# Designing a minibinder against a DUF4326 protein

The target was the DUF4326 domain-containing protein from Puniceibacterium confluentis.

Target sequence: MTAPSHIQLSRAKGWRKPPEARVVARNTIFGNPWAVGADGTYCWPRGTRAGWKSSHRIPADRLTAEQAVGAFAIWIHGYSVPLWFRPDNLTPTGRRQWRDDMQARRAAIWQALILGELRALDLCCWCATDATCHADVLLALAADTRADLSRWMDLVVGEFD

Starting binder sequence: MRPREVRRAGYRIVVIELPFGFAVLLFDKNGKQREVAFYDDPDYSEEAIEKAIREVEEEFIRR

Predicted complex (target, then binder):
Amino acid sequence: MTAPSHIQLSRAKGWRKPPEARVVARNTIFGNPWAVGADGTYCWPRGTRAGWKSSHRIPADRLTAEQAVGAFAIWIHGYSVPLWFRPDNLTPTGRRQWRDDMQARRAAIWQALILGELRALDLCCWCATDATCHADVLLALAADTRADLSRWMDLVVGEFD
Amino acid sequence: MRPREVRRAGYRIVVIELPFGFAVLLFDKNGKQREVAFYDDPDYSEEAIEKAIREVEEEFIRR
Repeated sequence: MTAPSHIQLSRAKGWRKPPEARVVARNTIFGNPWAVGADGTYCWPRGTRAGWKSSHRIPADRLTAEQAVGAFAIWIHGYSVPLWFRPDNLTPTGRRQWRDDMQARRAAIWQALILGELRALDLCCWCATDATCHADVLLALAADTRADLSRWMDLVVGEFD
Repeated sequence: MRPREVRRAGYRIVVIELPFGFAVLLFDKNGKQREVAFYDDPDYSEEAIEKAIREVEEEFIRR
């Protein structure tokens, strides 16, 4: 018996997603809102900090895999995402829409978790299997009991600030 | 896997496991999130977590 794992999507000829796997890439609700290397809505603000002892590190102007996964984990567990993980290129209306979208997406992911939609499934993403990936965060959450997930949901899916 | 929560001198410290280590979040007495630090420890050792908690205490809570 093999524990569920993160597997890599492929465009190679003949490759098919295993039937007992679920896609968690950006084209699904399960995608990581913090894209590696991206700028725009979810890019890091310039000059802000991320990393070990975040108060002493100046982040790059694009996300590393560790930064993107760290932001995902903080967000999905219901905590405030630090300023350097928030988009700074939006109008006031865009920022409100971003917060509302983030709140609704988190709630949808938690509903899927509680319903068992990810339980005992390998999770597919474009990341290399040896790379840090938000799929690994989802795997850990999906392994929790339904009772624990239900208790957590009330704490997690509140207002995103 | 619930994040671990520990209280120190009225502050709340939360530890979140990550694929490459863990994150430590610090909340002040009013519940405001003050700091986030990432630690690279893929083994999730209790020794590393306890050391990180002491480090946060000394750097951000110390009087």

All structures and effects on binding were computed predictions, and none was measured.

## 1. R2E/V14L/P19N

R2E/V14L/P19N made predicted binding much weaker than for the starting design, which remained the template, the best design so far. Binder R2 had rested against target W152, V14 against Y79, and the loop residue P19 against V69, T132, D136 and V137. The variant could not be placed reliably on the target, so the responsible replacement was unclear.

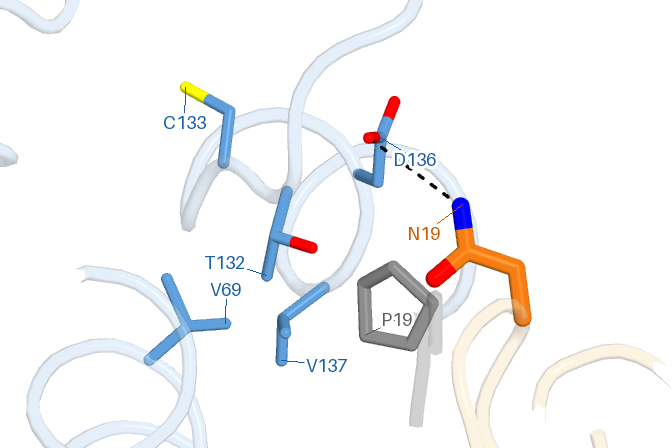
Binder P19N near target V69, T132, C133, D136 and V137, with the old side chain gray, the new one orange and target residues blue. Only one of the repeated predictions is pictured each time, with dashes for its possible hydrogen bonds; some don't hold up in repeat predictions, and the text doesn't count them.

## 2. P19S/F38L

P19S/F38L was favored by the calculation and became the template. Serine gave up proline's loop contacts and only grazed target D136. In strand 4, leucine still met target G70 but lacked phenylalanine's contacts with I74 and F85 and its backbone hydrogen bond with G51. However, binder I16 and L18 now reached target A73, and binder F20 reached V69. A closer fit along this target helix may have outweighed the losses.

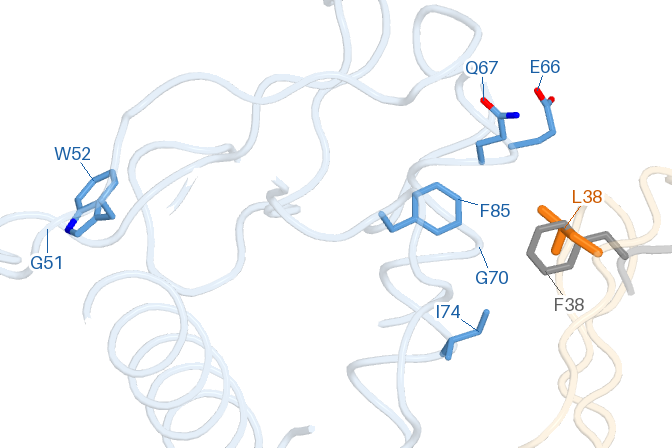
Binder F38L with target G51, G70, I74 and F85.

## 3. R2E/R12M/V14I

With R2E/R12M/V14I, predicted affinity decreased sharply, and no dependable complex emerged. In the template, strand 1's R2 hydrogen-bonded to target Y79 and lay against W152. In strand 2, V14 touched target Y79, while R12 had no lasting partner. R2E had now appeared in two large losses, suggesting that a shorter, acidic side chain could not stand in for arginine, although position 14 changed both times too.

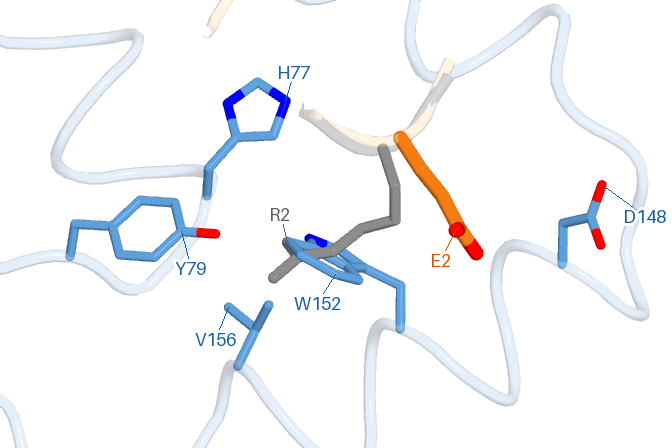
Binder R2E near target H77, Y79, D148 and W152.

## 4. Q33V/V36T/L38A

Q33V/V36T/L38A greatly underperformed in silico, leaving the binding mode uncertain. The binder's loop residue Q33 had hydrogen-bonded to the backbone of target S80, which a valine side chain cannot do. In strand 4, threonine added polarity where V36 had met target P82, and alanine shortened the side chain covering G70. Any of these could have contributed.

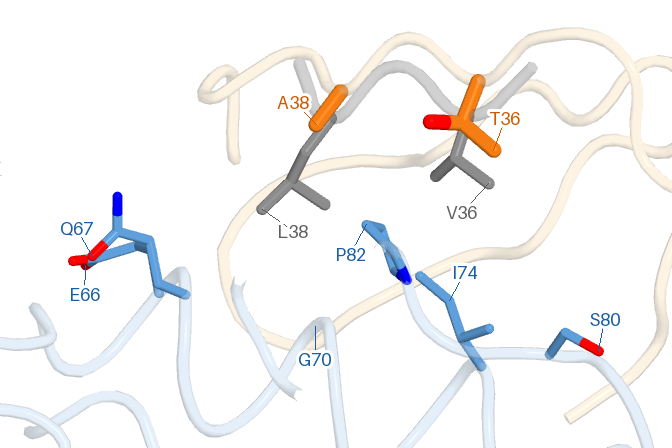
Binder V36T/L38A, overlaid on the template's pose, with target G70, I74, S80 and P82.

## 5. I16L/F20R/L25A

The calculation strongly disfavored I16L/F20R/L25A and gave no trustworthy placement. Binder I16, in strand 2, had contacted target A73, I74 and Y79. The loop residue F20 had covered target E66, V69 and T132, and L25, in strand 3, had met Y79. Changing branching, adding charge and removing bulk together probably disrupted this largely nonpolar packing.

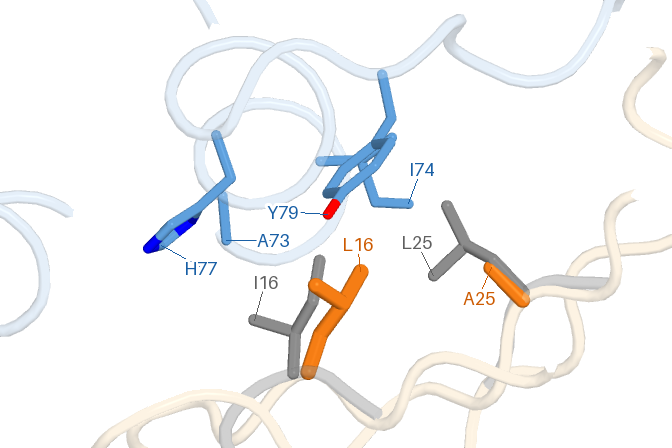
Binder I16L/L25A, overlaid on the template's pose, with target A73, I74, H77 and Y79.

## 6. P3V/L25I/V36A

P3V/L25I/V36A was predicted to boost binding and was carried forward. Binder V3, in strand 1, kept the contact with target H77, A36 kept P82, and I25 reached I74 as well as Y79. The binder shifted: its M1 lost a backbone hydrogen bond to target D144 but settled against H77, V137 and A140, while its R2 left W152. Valine and isoleucine suit strands and may have supported the new fit, but no replacement was tested alone.

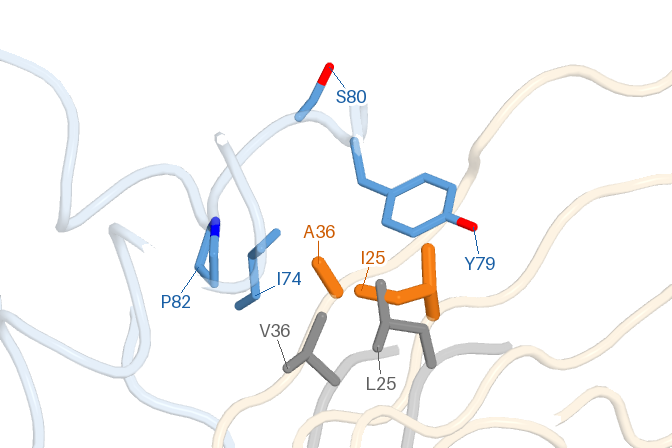
Binder V36A/L25I with target I74, Y79, S80 and P82.

## 7. Y39H/D40N

Predicted binding was weaker with Y39H/D40N, both in strand 4. Neither residue at position 39 engaged the target consistently. Asparagine preserved D40's contact with target E66 while removing the neighboring like charge, but binder I25 lost target I74. Relieving that repulsion was evidently insufficient in this combination.

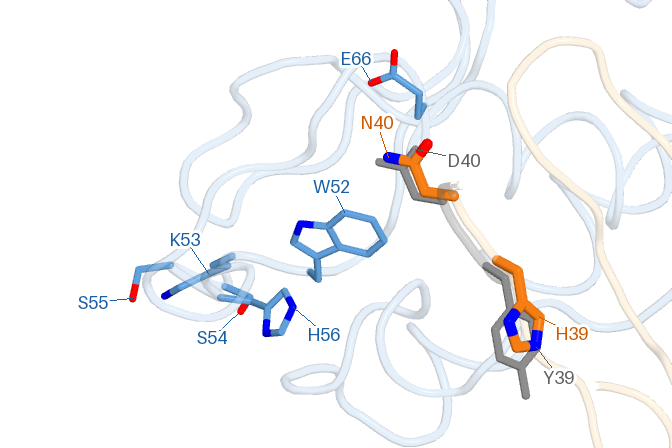
Binder D40N/Y39H near target W52, K53, S54 and E66.

## 8. Y39S/E59W

Y39S/E59W underperformed the template in silico. Position 39 again had no stable partner, whereas tryptophan in the binder's helix abolished E59's salt bridge with target K53 and supplied nothing in its place. That loss plausibly mattered, though binder I25 also left target I74, and binder D40's charge no longer sat close to E66.

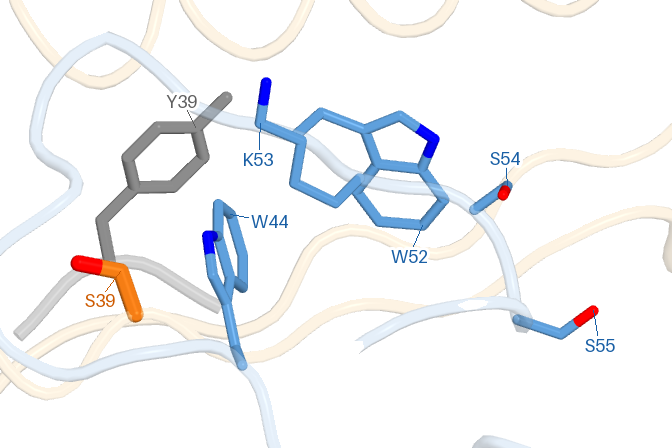
Binder Y39S near target W44, W52, K53 and S54.

## 9. I16L/R62N

I16L/R62N caused a large decrease in predicted affinity. Leucine touched the same target residues as isoleucine, I74, H77 and Y79, and position 62 in the binder's helix made no persistent contact before or after. Binder V3 lost target H77, but the contacts hardly explained so large an effect. Isoleucine's branching near the backbone may have mattered for the strand's shape.

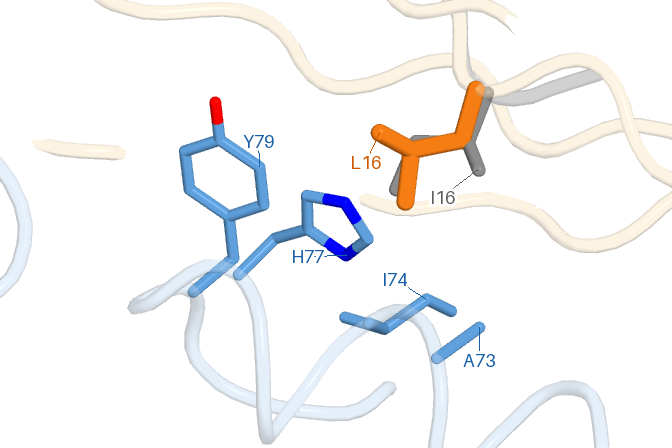
Binder I16L with target A73, I74, H77 and Y79.

## 10. D40F/D43K/Y44S

D40F/D43K/Y44S outperformed the template in silico and replaced it. Phenylalanine removed the negative charge beside target E66 and lay against both E66 and Q67, whose side chains offer carbon surface beneath their polar tips. Binder loop positions 43 and 44 had no regular partners before or after, and binder I16 lost target I74. F40 was the likeliest contributor, although indirect effects from the loop remained possible.

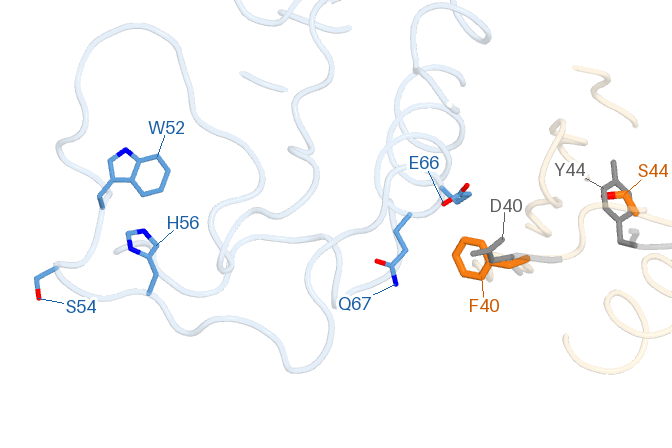
Binder D40F/Y44S near target W52, H56, E66 and Q67.

## 11. F20E/G31A/K32Q

F20E/G31A/K32Q was predicted to diminish binding greatly. Binder F20 had spread across target E66, V69, G70 and T132. Glutamate made a hydrogen bond to T132 but lost that packing and put a negative charge near E66, probably a poor exchange. The other two loop replacements removed only glancing contacts with target D161.

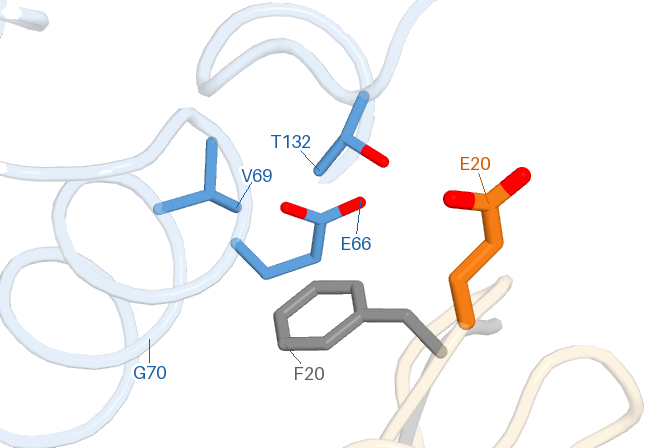
Binder F20E with target E66, V69, G70 and T132.

## 12. L26A/F27R/F40D

L26A/F27R/F40D was disfavored by the calculation. In strand 3, position 26 stayed out of the interface, while arginine only brushed target Y79, against which F27 had rested. Restoring D40 removed the packing with target E66 and Q67. Binder I16, F20 and L38 also lost target Y79, G70 and F85, respectively, suggesting a wider loosening.

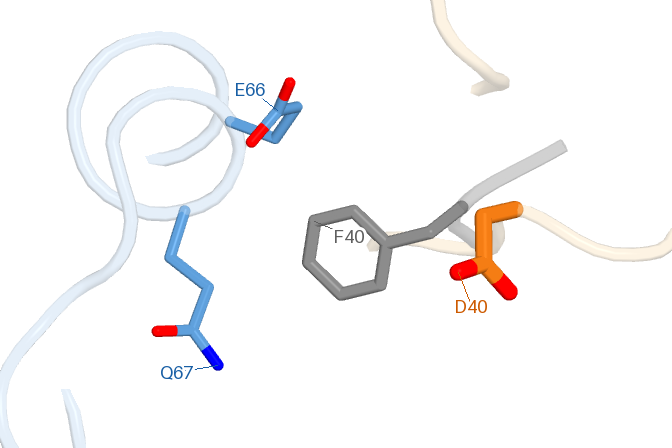
Binder F40D with target E66 and Q67.

## 13. I16L/I25L/A36V

Predicted binding was far weaker for I16L/I25L/A36V, which restored the starting residues at positions 25 and 36. Binder L16 exchanged target A73 for I74, L25 kept Y79, and V36 touched I74 as well as P82. The binder shifted, and its V3 lost target H77, as in variant 9. The shared I16L may have disturbed the neighboring strand, though the reversions could also have contributed.

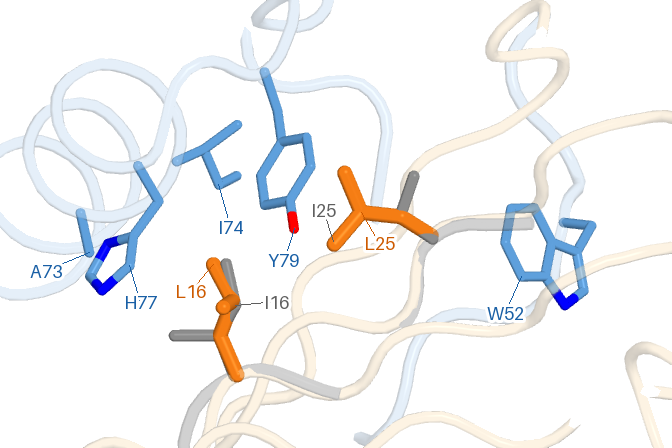
Binder I16L/I25L, with the template overlaid on the new pose, near target A73, I74, H77 and Y79.

## 14. M1N/V3M/R12N

M1N/V3M/R12N underperformed by a wide margin in silico. The binder's terminal M1 had nestled among target H77, V137, A140 and L141, whereas the shorter, polar asparagine kept only H77. Binder M3 retained target H77 and added W152, position 12 remained unengaged, and binder F20 lost G70. Uncovering the hydrophobic patch beneath M1 was a plausible cause.

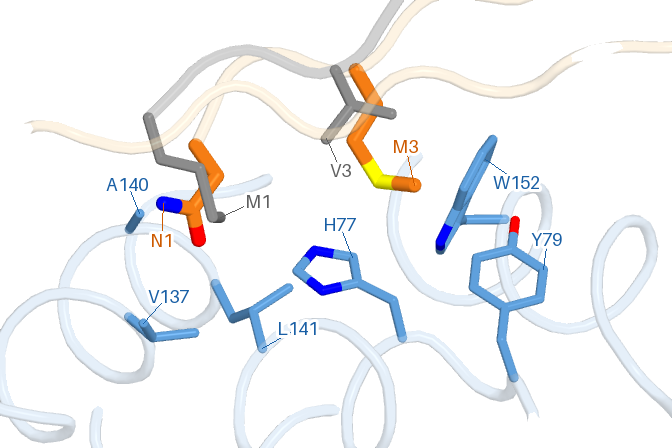
Binder M1N/V3M with target H77, V137, A140, L141 and W152.

## 15. F20Q/I25F/F27E

Predicted affinity fell steeply with F20Q/I25F/F27E, and the complex was too uncertain to interpret. Glutamine replaced the binder ring covering target V69 and G70. Both strand 3 partners of target Y79 also changed, one becoming bulkier and the other charged. Lost nonpolar surface, crowding or both could have been responsible.

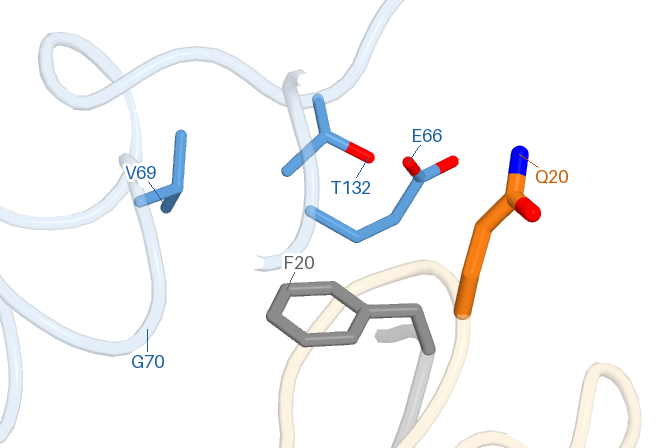
Binder F20Q with target E66, V69, G70 and T132.

## 16. I16L/F20D/F27H

I16L/F20D/F27H was heavily disfavored by the calculation. Like glutamate before it, binder D20 hydrogen-bonded to target T132 but sacrificed packing and brought a like charge near E66. In the shifted complex, binder L16 gained target I74 and lost Y79, which binder H27 still touched and Q33 newly reached. The acid at position 20 and I16L were both suspects.

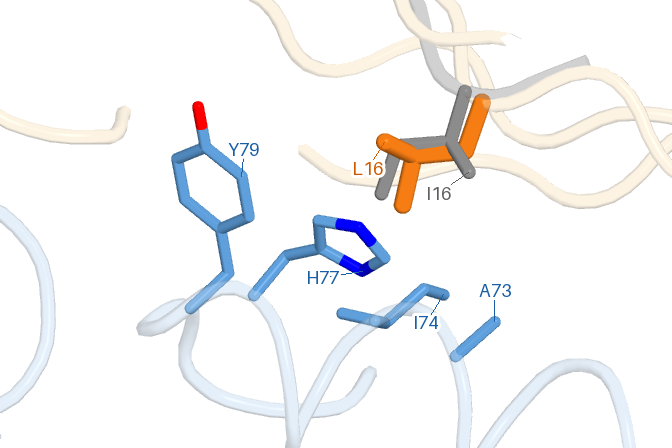
Binder I16L with target A73, I74, H77 and Y79.

## 17. A23M/K32R/Q33D

A23M/K32R/Q33D gave much weaker predicted binding and no credible arrangement on the target. Binder A23, in strand 3, had sat against target I74, perhaps leaving no room for methionine. In the loop, K32 had only skimmed target D161, while the shorter, charged D33 may have been unable to reproduce glutamine's hydrogen bond to the target's S80 backbone.

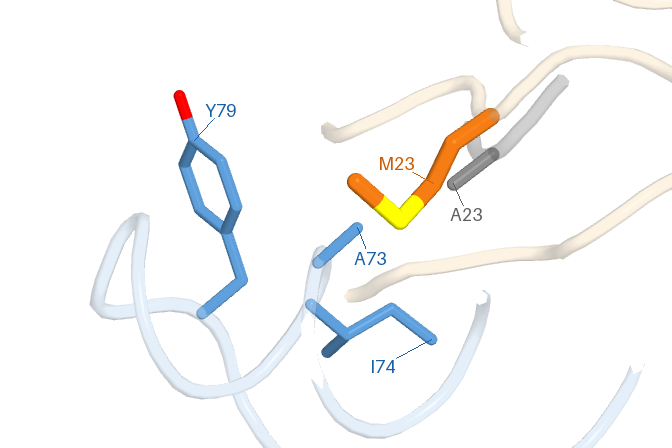
Binder A23M with target A73, I74 and Y79.

## 18. R12E/V14L/F20L

R12E/V14L/F20L was predicted to diminish binding severely, with the binder's placement unresolved. R12 had lacked a consistent partner, but V14 had met target Y79, and F20 had covered the patch around V69. Keeping both positions hydrophobic did not suffice here. Shape may have mattered, although the charge reversal at position 12 complicated that reading.

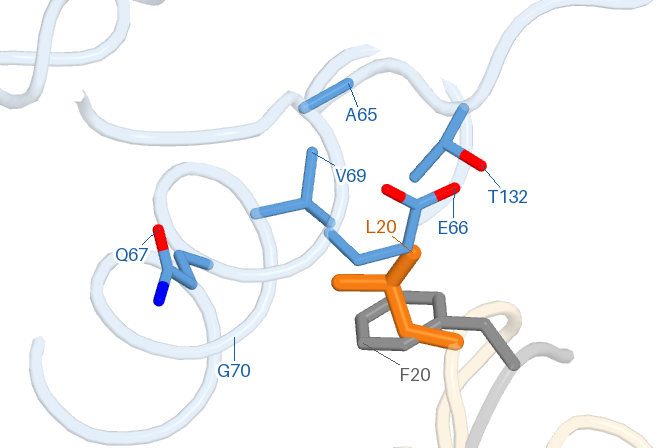
Binder F20L, overlaid on the template's pose, with target E66, V69, G70 and T132.

## 19. I16P/F20K

I16P/F20K markedly decreased predicted affinity and yielded no reliable complex. Proline lacks a backbone NH and may have distorted strand 2 where it met target A73, H77 and Y79. Lysine could in principle complement target E66, but it removed the aromatic ring, as arginine had in variant 5.

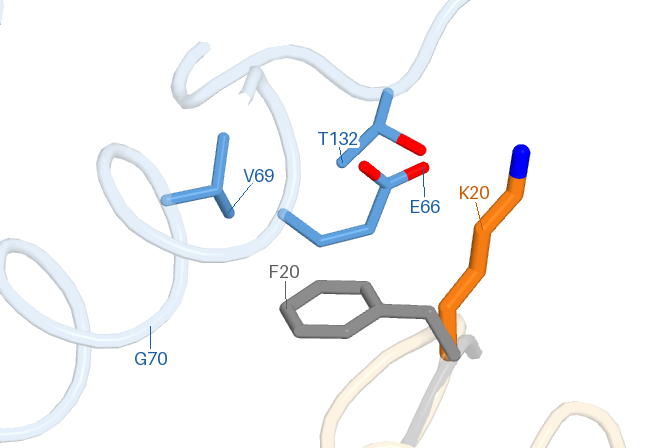
Binder F20K, overlaid on the template's pose, with target E66, V69, G70 and T132.

## What this target wants from a binder

Variant 10 was the best design overall. It carried P3V/P19S/L25I/V36A/F38L/D40F/D43K/Y44S and had a confidently modelled interface, with far stronger predicted binding than the starting design.

Final binder sequence: MRVREVRRAGYRIVVIELSFGFAVILFDKNGKQREAALYFDPKSSEEAIEKAIREVEEEFIRR

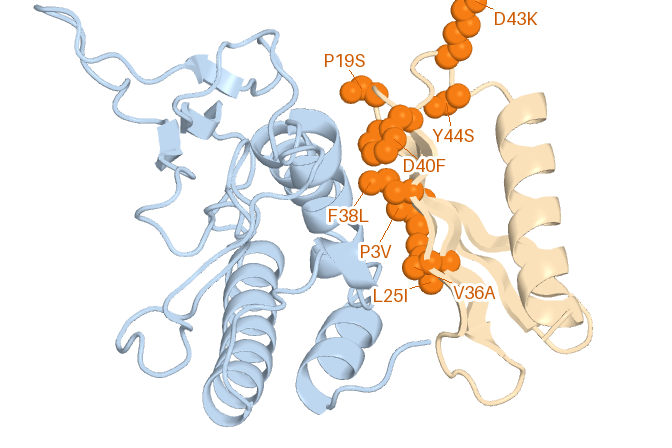
The final complex, with the target pale blue, the binder pale orange and side chains that differ from the start as orange spheres.

The predictions favored a mostly nonpolar sheet covering the target helix from E66 to H77 and the following loop. Binder V14, I16, I25 and F27 surrounded target Y79. Along the helix, binder V3 met H77, L18 met A73 and L38 met G70, while the small A23 and A36 fitted against target I74 and P82.

Around this core, the favored design placed aromatic rings at binder position 20, over target E66, V69, G70 and T132, and at position 40, against E66 and Q67. It also kept a long hydrophobic M1 on target V137, A140 and L141, and Q33 as a hydrogen-bond partner for the target's S80 backbone.

The predictions argued against acids near target E66, charged replacements for binder F27, and bulk at position 23. Every variant that replaced binder R2, V14, I16, F20 or Q33 fared far worse in silico, even with a change as conservative as I16L. Because replacements always came in groups, these preferences for individual positions remained inferences.